Mutating a minibinder against UPF0102 protein DCY06_09230

The target was UPF0102 protein DCY06_09230, from the Bacteroidota/Chlorobiota group.

Target sequence: MKSPVNLKPKCVYKNRLGKSGEIIAMNYLKESGLKFLKANYRFQRAEIDLIFEDVSNKTLIFAEVKTRKNKNFGEPEESVTPFKMENIRKAALGFIFENELYSAHDLRIDIVSILFTDGIPDINHIKNAF

Starting minibinder sequence: MEEEEKELERRLKEFVKELMERYQKLYQKRVGPAFNMPPEEMRYFIKHLLRLYGMKNPEQIERVIEELMEELLQ

The predicted pose of the binder on its target:
């Protein structure tokens, strides 16, 4: 009997902290009533971690997940570089460009920040981050 | 100052116009060189480009959409 052919997704390796954070964010957003659409979407060279739909108000939600350990005095919680912001914008616009079914939807970019303290996640969901 | 806001608006309009021209080329590559993005789709893209790049006032957004549409459809 032949083993299954290579069925692994083409996901790029992520460190285990980042992978755990994306799963936690995905479950958090699902539990808040949002419909999951896509993970790790790429358009050209831009990427966004999670895409959801708020069906009740026809809104696409593009969520970037930031995971960190250790609370740092003075460290900005939503520290997103201009290059990262531009790439998130490009990915969101790429999704609506490629998916005409959502042409009447509003769109929103969120940040889901997860701080792990002693293995316990603390989620900060920043809506309309930019 | 009001003049500073008008200058920021002008720069954003030019930036969005350039982006729309690039998306139009991508559309033509996908659909065919003789085909342009439908006007309703263009308005949708312009709206979200303006919002994503910081324009918040709905009345301003609608005015700028129409100004850009006139320039892009010439």
């Amino acid at each position: 009997m032949k083993s299954p052919v290579n069925l692994k997704p083409k996901c790029v390796y992520k460190n285990r902290l980042g992978k755990s954070g994306e799963i936690i964010a995905m479950n958090y957003l699902k539990e808040s009533g949002l419909k999951f659409l896509k993970a790790n979407y790429r358009f050209q060279r831009a990427e966004i971690d999670l895409i959801f739909e708020d069906v009740s108000n026809k809104t696409l939600i593009f969520a970037e997940v930031k995971t960190r350990k250790n609370k740092n005095f003075g460290e900005p919680e939503e520290s997103v570089t201009p290059f990262k912001m531009e790439n998130i914008r490009k990915a969101a616009l790429g999704f609506i460009f490629e998916n005409e079914l959502y042409s009447a939807h509003d769109l929103r970019i969120d940040i889901v920040s997860i701080l792990f303290t002693d293995g316990i996640p603390d989620i900060n969901h920043i809506k309309n981050a930019f | 100052m009001e003049e500073e806001e008008k200058e920021l608006e002008r720069r954003l309009k030019e930036f969005v116009k350039e982006l729309m021209e690039r998306y139009q080329k991508l559309y033509q590559k996908r659909v065919g060189p003789a085909f342009n993005m439908p006007p309703e789709e263009m308005r949708y893209f312009i709206k979200h480009l303006l919002r994503l790049y910081g324009m918040k006032n709905p009345e301003q957004i609608e005015r700028v959409i129409e100004e850009l549409m006139e320039e892009l459809l010439q």

All structures and binding outcomes described here were predicted by computer, and none was measured.

Trial 1 made the mutation F15I in the binder's first helix, and it was predicted to be strongly deleterious. F15 had only grazed target E86, yet with isoleucine there the binder could not be placed on the target with confidence. So slight a contact did not explain the loss, although the ring may have supported the binder's own fold. The starting design remained the incumbent, the best design so far.

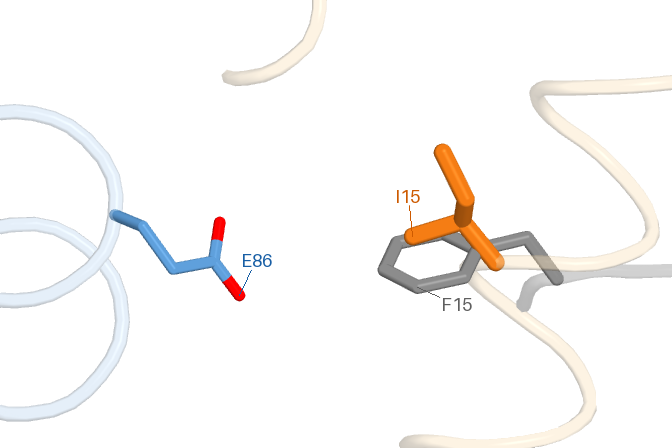
F15I beside target E86, with the old side chain in gray, the new one in orange and the target in blue, as in every close-up. Only one of the repeated predictions is pictured each time, with dashes for its possible hydrogen bonds; only those that persist from model to model count as bonds in the text.

Trial 2, Y27F in the same helix, ranked far lower than the incumbent. Y27 had lain at the edge of contact with target F97, and the variant had no reliable binding mode. Phenylalanine is tyrosine without its hydroxyl, which suggested that this group mattered in a way the target contacts did not reveal.

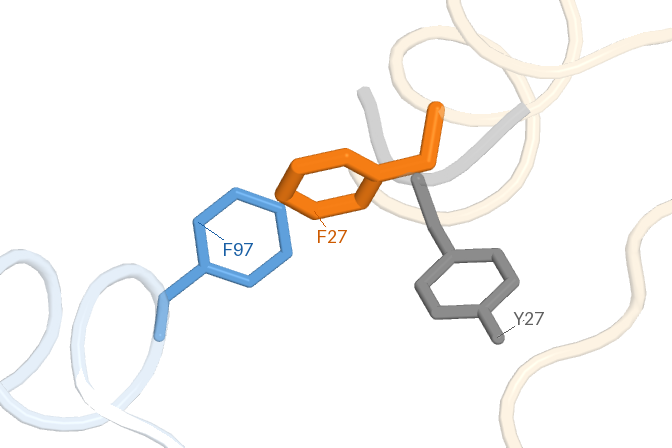
Y27F overlaid on the earlier design's pose, with target F97.

In trial 3, K47N in the second helix was heavily disfavored by the calculation. The lysine had brushed target D106, whereas the asparagine variant could not be positioned reliably. Losing a positive charge near an aspartate could have contributed, but the contact was too marginal to establish a cause.

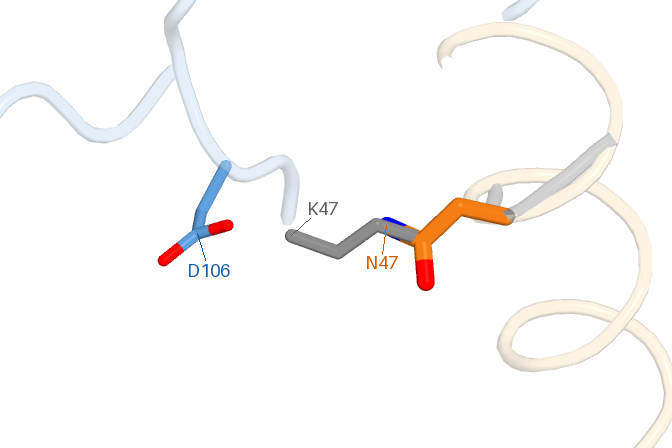
K47N overlaid on the earlier design's pose, with target D106.

Trial 4 combined R30H in the first helix with M37W in the connecting loop, and the pair was computed to be highly unfavorable. R30 had rested against target F97, hydrogen-bonded to its backbone and formed a salt bridge with target E100, while M37 had also lain against F97. No dependable complex emerged for the variant. Histidine lacks arginine's reach and steady charge, and tryptophan is much bulkier than methionine, so either mutation could have been responsible.

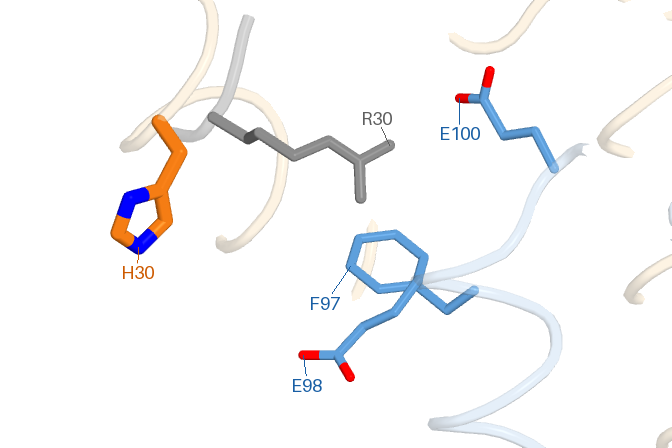
R30H overlaid on the earlier design's pose, with target F97, E98 and E100.

Trial 5 introduced F45W in the second helix and ranked far lower. F45 had sat against target I96 and F97, a hydrophobic patch on a target helix, and with tryptophan the binder's placement became uncertain. Both side chains are aromatic, so the likelier difficulty was fitting the larger ring system.

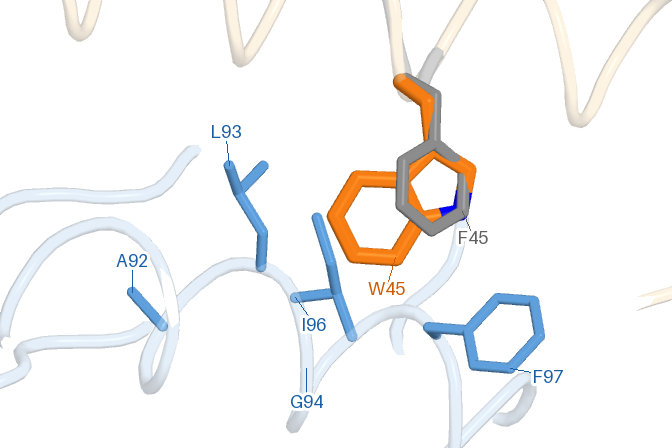
F45W overlaid on the earlier design's pose, with target A92, L93, G94, I96 and F97.

Trial 6 paired R30I with Y53N in the second helix, a combination predicted to be severely deleterious. Y53 had hydrogen-bonded to target E86 and leaned on both E86 and R89, while R30 had engaged target F97 and E100. The variant had no trustworthy bound structure. An isoleucine side chain cannot make arginine's polar interactions, and asparagine is much shorter than tyrosine, but the two effects could not be separated.

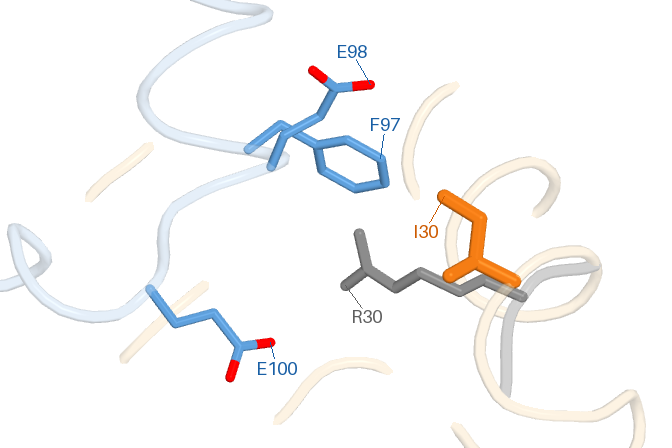
R30I overlaid on the earlier design's pose, with target F97, E98 and E100.

Trial 7, F45M, was predicted to be beneficial. Where phenylalanine had contacted target I96 and F97, methionine kept only F97, and binder Y23 gained a contact with target F43. Together with the tryptophan result, this suggested that a slimmer, more flexible hydrophobic side chain let the surrounding interface settle more comfortably. The F45M variant became the incumbent.

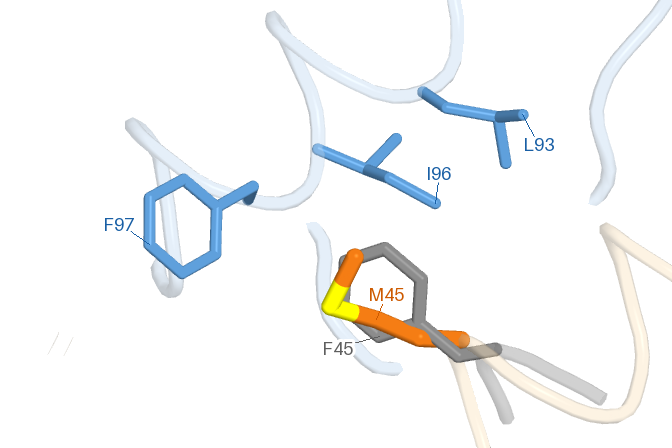
F45M with target L93, I96 and F97.

In trial 8, L52Y in the second helix ranked far below the new incumbent. L52 had nestled among target R89, L93 and I109, with its backbone hydrogen-bonded to R89. The tyrosine variant could not be docked with confidence. A site suited to a compact aliphatic side chain probably had trouble accepting a longer ring with a polar tip.

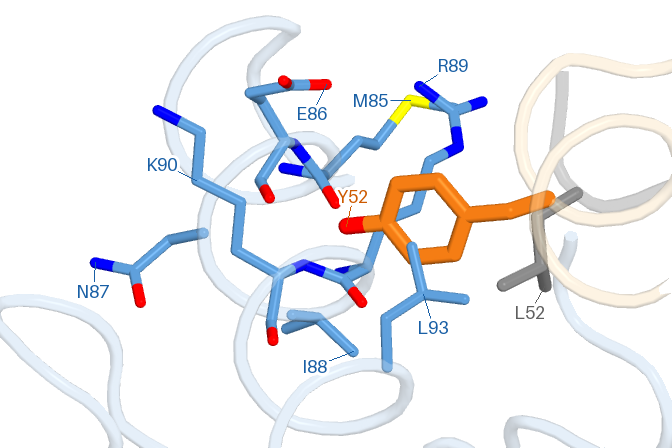
L52Y overlaid on the earlier design's pose, with target M85, E86, N87, I88, R89, K90 and L93.

Trial 9 tested Y53H, which the calculation strongly disfavored. Tyrosine's hydrogen bond to target E86 and its packing against E86 and R89 gave way to an uncertain binding mode. Histidine is also aromatic and able to hydrogen-bond, but its smaller ring may have been unable to span the same distance.

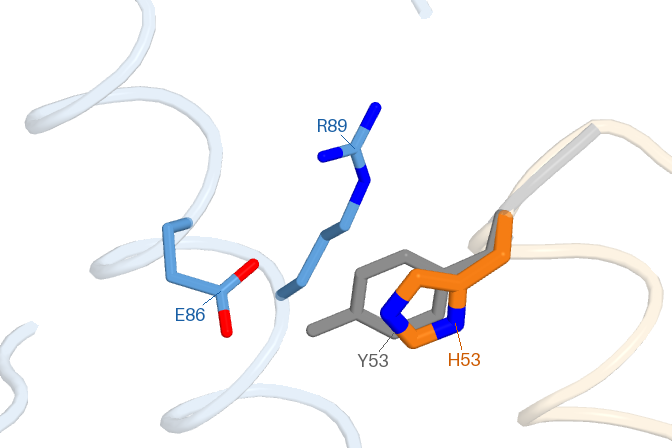
Y53H overlaid on the earlier design's pose, with target E86 and R89.

Trial 10, L26T in the first helix, was computed to be very unfavorable. L26 had been part of the cluster of binder side chains around target F97, and the threonine variant lacked a reliable placement. A shorter, more polar residue would plausibly cover that ring less well, and threonine's branching near the backbone also suits helices poorly.

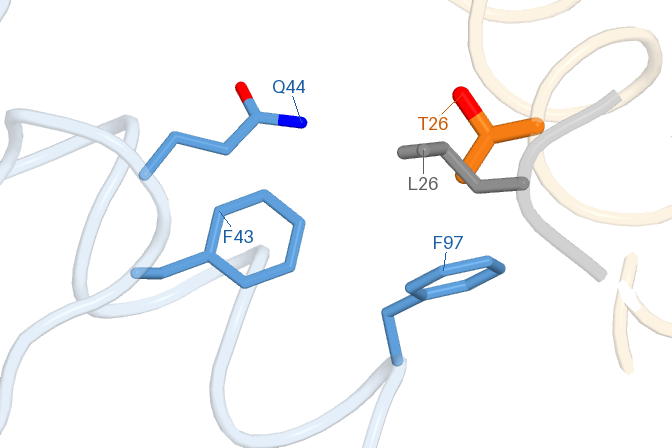
L26T with target F43, Q44 and F97.

Trial 11 made Y44K in the second helix and ranked lower. Y44 had lain against target I96 and S103 and hydrogen-bonded to the backbone of target Y102 and H105, whereas lysine retained only the S103 contact. Binder E41 and H48 gained hydrogen bonds to S103, the latter to its backbone, and H48 stopped packing against target D106. The new bonds apparently did not make up for the tyrosine's broad surface and its links to the target loop.

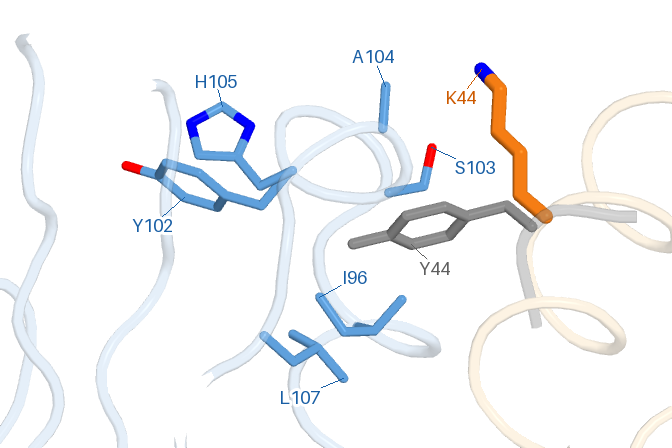
Y44K with target I96, Y102, S103, A104, H105 and L107.

Trial 12 combined A34N in the loop with M45L and was predicted to be neutral. Position 34 had no persistent target contact before or after. L45 touched target I96 as well as the F97 that methionine had reached, and binder Y44 picked up target Y102. Leucine therefore seemed tolerated, though the two mutations might have offset each other. The added contacts brought no clear advantage, and neither mutation was kept.

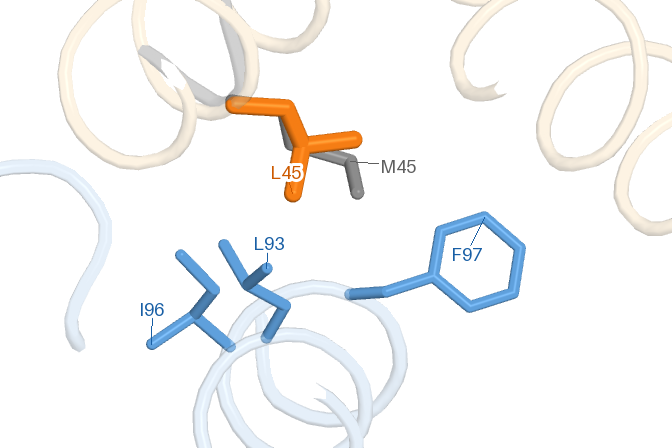
M45L with target L93, I96 and F97.

Trial 13 joined A34L with E41R in the second helix, and the calculation strongly favored the result. E41 had placed a negative charge near target E100. R41 instead lay against E100, formed a salt bridge with it and hydrogen-bonded to the backbone of target F97. L34, like the alanine, made no lasting target contact. Elsewhere, binder L26 reached target F43, and binder R30 formed a salt bridge with target E98. Binder Y44 gained target A104 while giving up I96 and its bonds to the Y102 and H105 backbone.

Relief of charge repulsion was a plausible explanation, but a contribution from A34L could not be excluded. Both mutations joined F45M in the new incumbent.

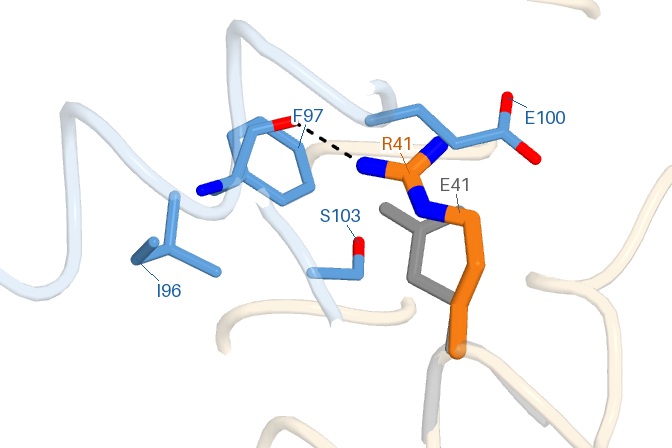
E41R with target I96, F97, E100 and S103.

Trial 14, R41N, was computed to be unfavorable. Asparagine only skimmed target E100 and S103, without arginine's salt bridge or its bond to the F97 backbone. Binder R30 switched from target E98 back to E100, and binder L26 lost target F43. Since L34 was still present, the identity of residue 41 evidently mattered in its own right.

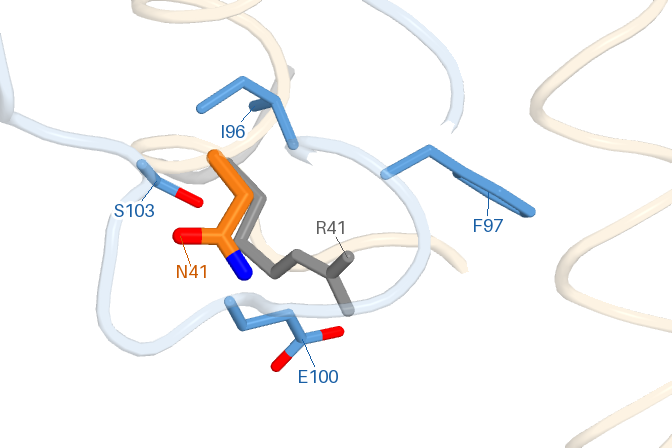
R41N with target I96, F97, E100 and S103.

In trial 15, R41Q ranked about level with the incumbent, which kept its arginine. Glutamine made only glancing contact with target F97, E100 and S103, and binder R30 lost its salt bridge to target E98. Arginine's salt bridge and hydrogen bond thus appeared dispensable. One reading that fitted all the residues tried at position 41 was that it needed a fairly long side chain without a negative charge, although the contacts did not clearly explain glutamine's advantage over asparagine.

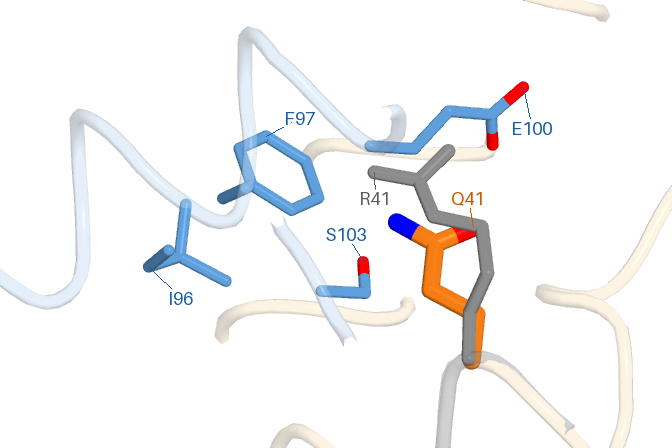
R41Q with target I96, F97, E100 and S103.

Trial 16 placed L19E in the first helix and was computed to be favorable. Neither leucine nor glutamate held a steady contact with the target, and the only gain was that binder M45 now touched target I96. The contacts left the improvement largely unexplained, with a small shift of the helices or longer-range electrostatics as possible causes. L19E was carried forward into the incumbent.

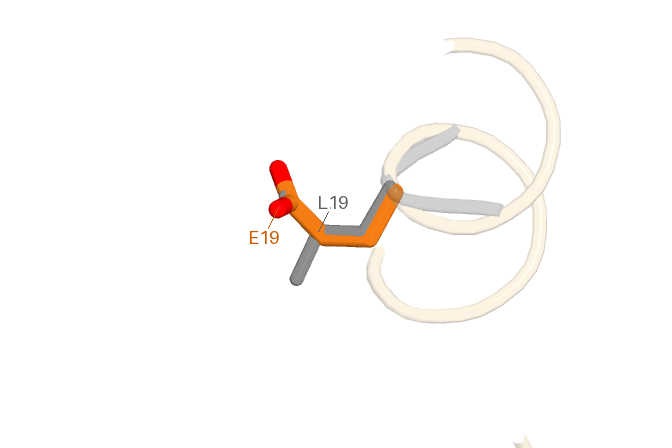
L19E, with no target residue near enough to be drawn.

Trial 17, M45W, was predicted to be strongly deleterious. Tryptophan kept methionine's contacts with target I96 and F97 and added L93, while binder L52 gained target L107. However, binder Y23 lost target F43, and binder Y27 and M37 both came away from F97. As in trial 5, tryptophan seemed too large for the position, here gaining contact for itself at its neighbors' expense.

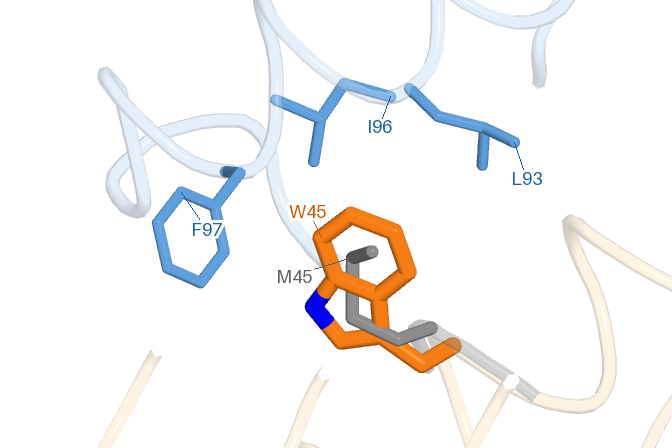
M45W with target L93, I96 and F97.

Trial 18 tested Y53I, which ranked lower than the incumbent. Isoleucine lost the tyrosine's hydrogen bond and packing with target E86 and scarcely reached target R89. Next to it, binder L52 lost its backbone bond to R89 and its contact with target L93. Binder F15 gained R89, binder Y23 gained L93, and binder M45 traded target I96 for L93. This rearrangement suggested that the tyrosine had helped seat that part of the second helix.

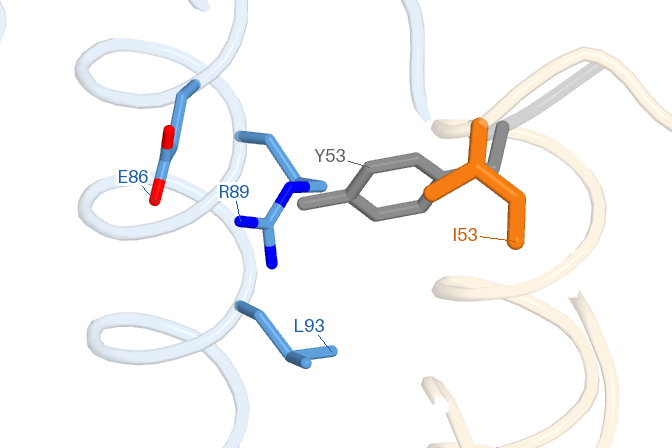
Y53I with target E86, R89 and L93.

The best design overall was the incumbent from trial 16, carrying L19E, A34L, E41R and F45M. It ranked far higher than the starting design, and its interface was predicted with confidence.

Final sequence: MEEEEKELERRLKEFVKEEMERYQKLYQKRVGPLFNMPPERMRYMIKHLLRLYGMKNPEQIERVIEELMEELLQ

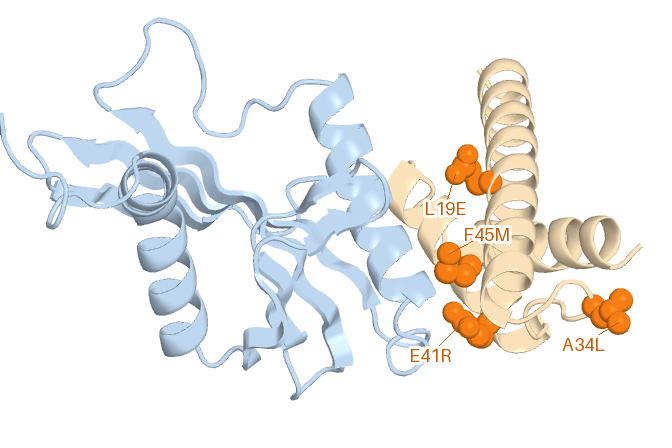
The whole final complex, with the target in pale blue, the binder in pale orange and the side chains that differ from the start as orange spheres.

The predictions favored a binder that surrounded target F97 with hydrophobic and aromatic side chains, supplied here by Y23, L26, Y27, M37 and M45. Position 45 did best with a medium-sized hydrophobic residue, methionine or possibly leucine. Along the same target helix, binder L49 and L52 covered L93, and tyrosine at binder position 53 engaged E86 and R89, outranking histidine and isoleucine. Binder Y44 lay against target S103 and A104 and was preferred to lysine. Binder H48 contacted target I96, L107 and the S103 backbone, and binder R51 paired with target D106, though H48, L49 and R51 were never varied.

Near target E100, the calculation preferred a long polar side chain at binder position 41, either arginine or glutamine, and a like charge there appeared worth avoiding. It disfavored extra bulk at binder positions 45 and 52 and smaller replacements at 26 and 53. It also favored keeping binder F15, Y27 and K47 and placing glutamate at 19, even though those positions had started with little or no target contact.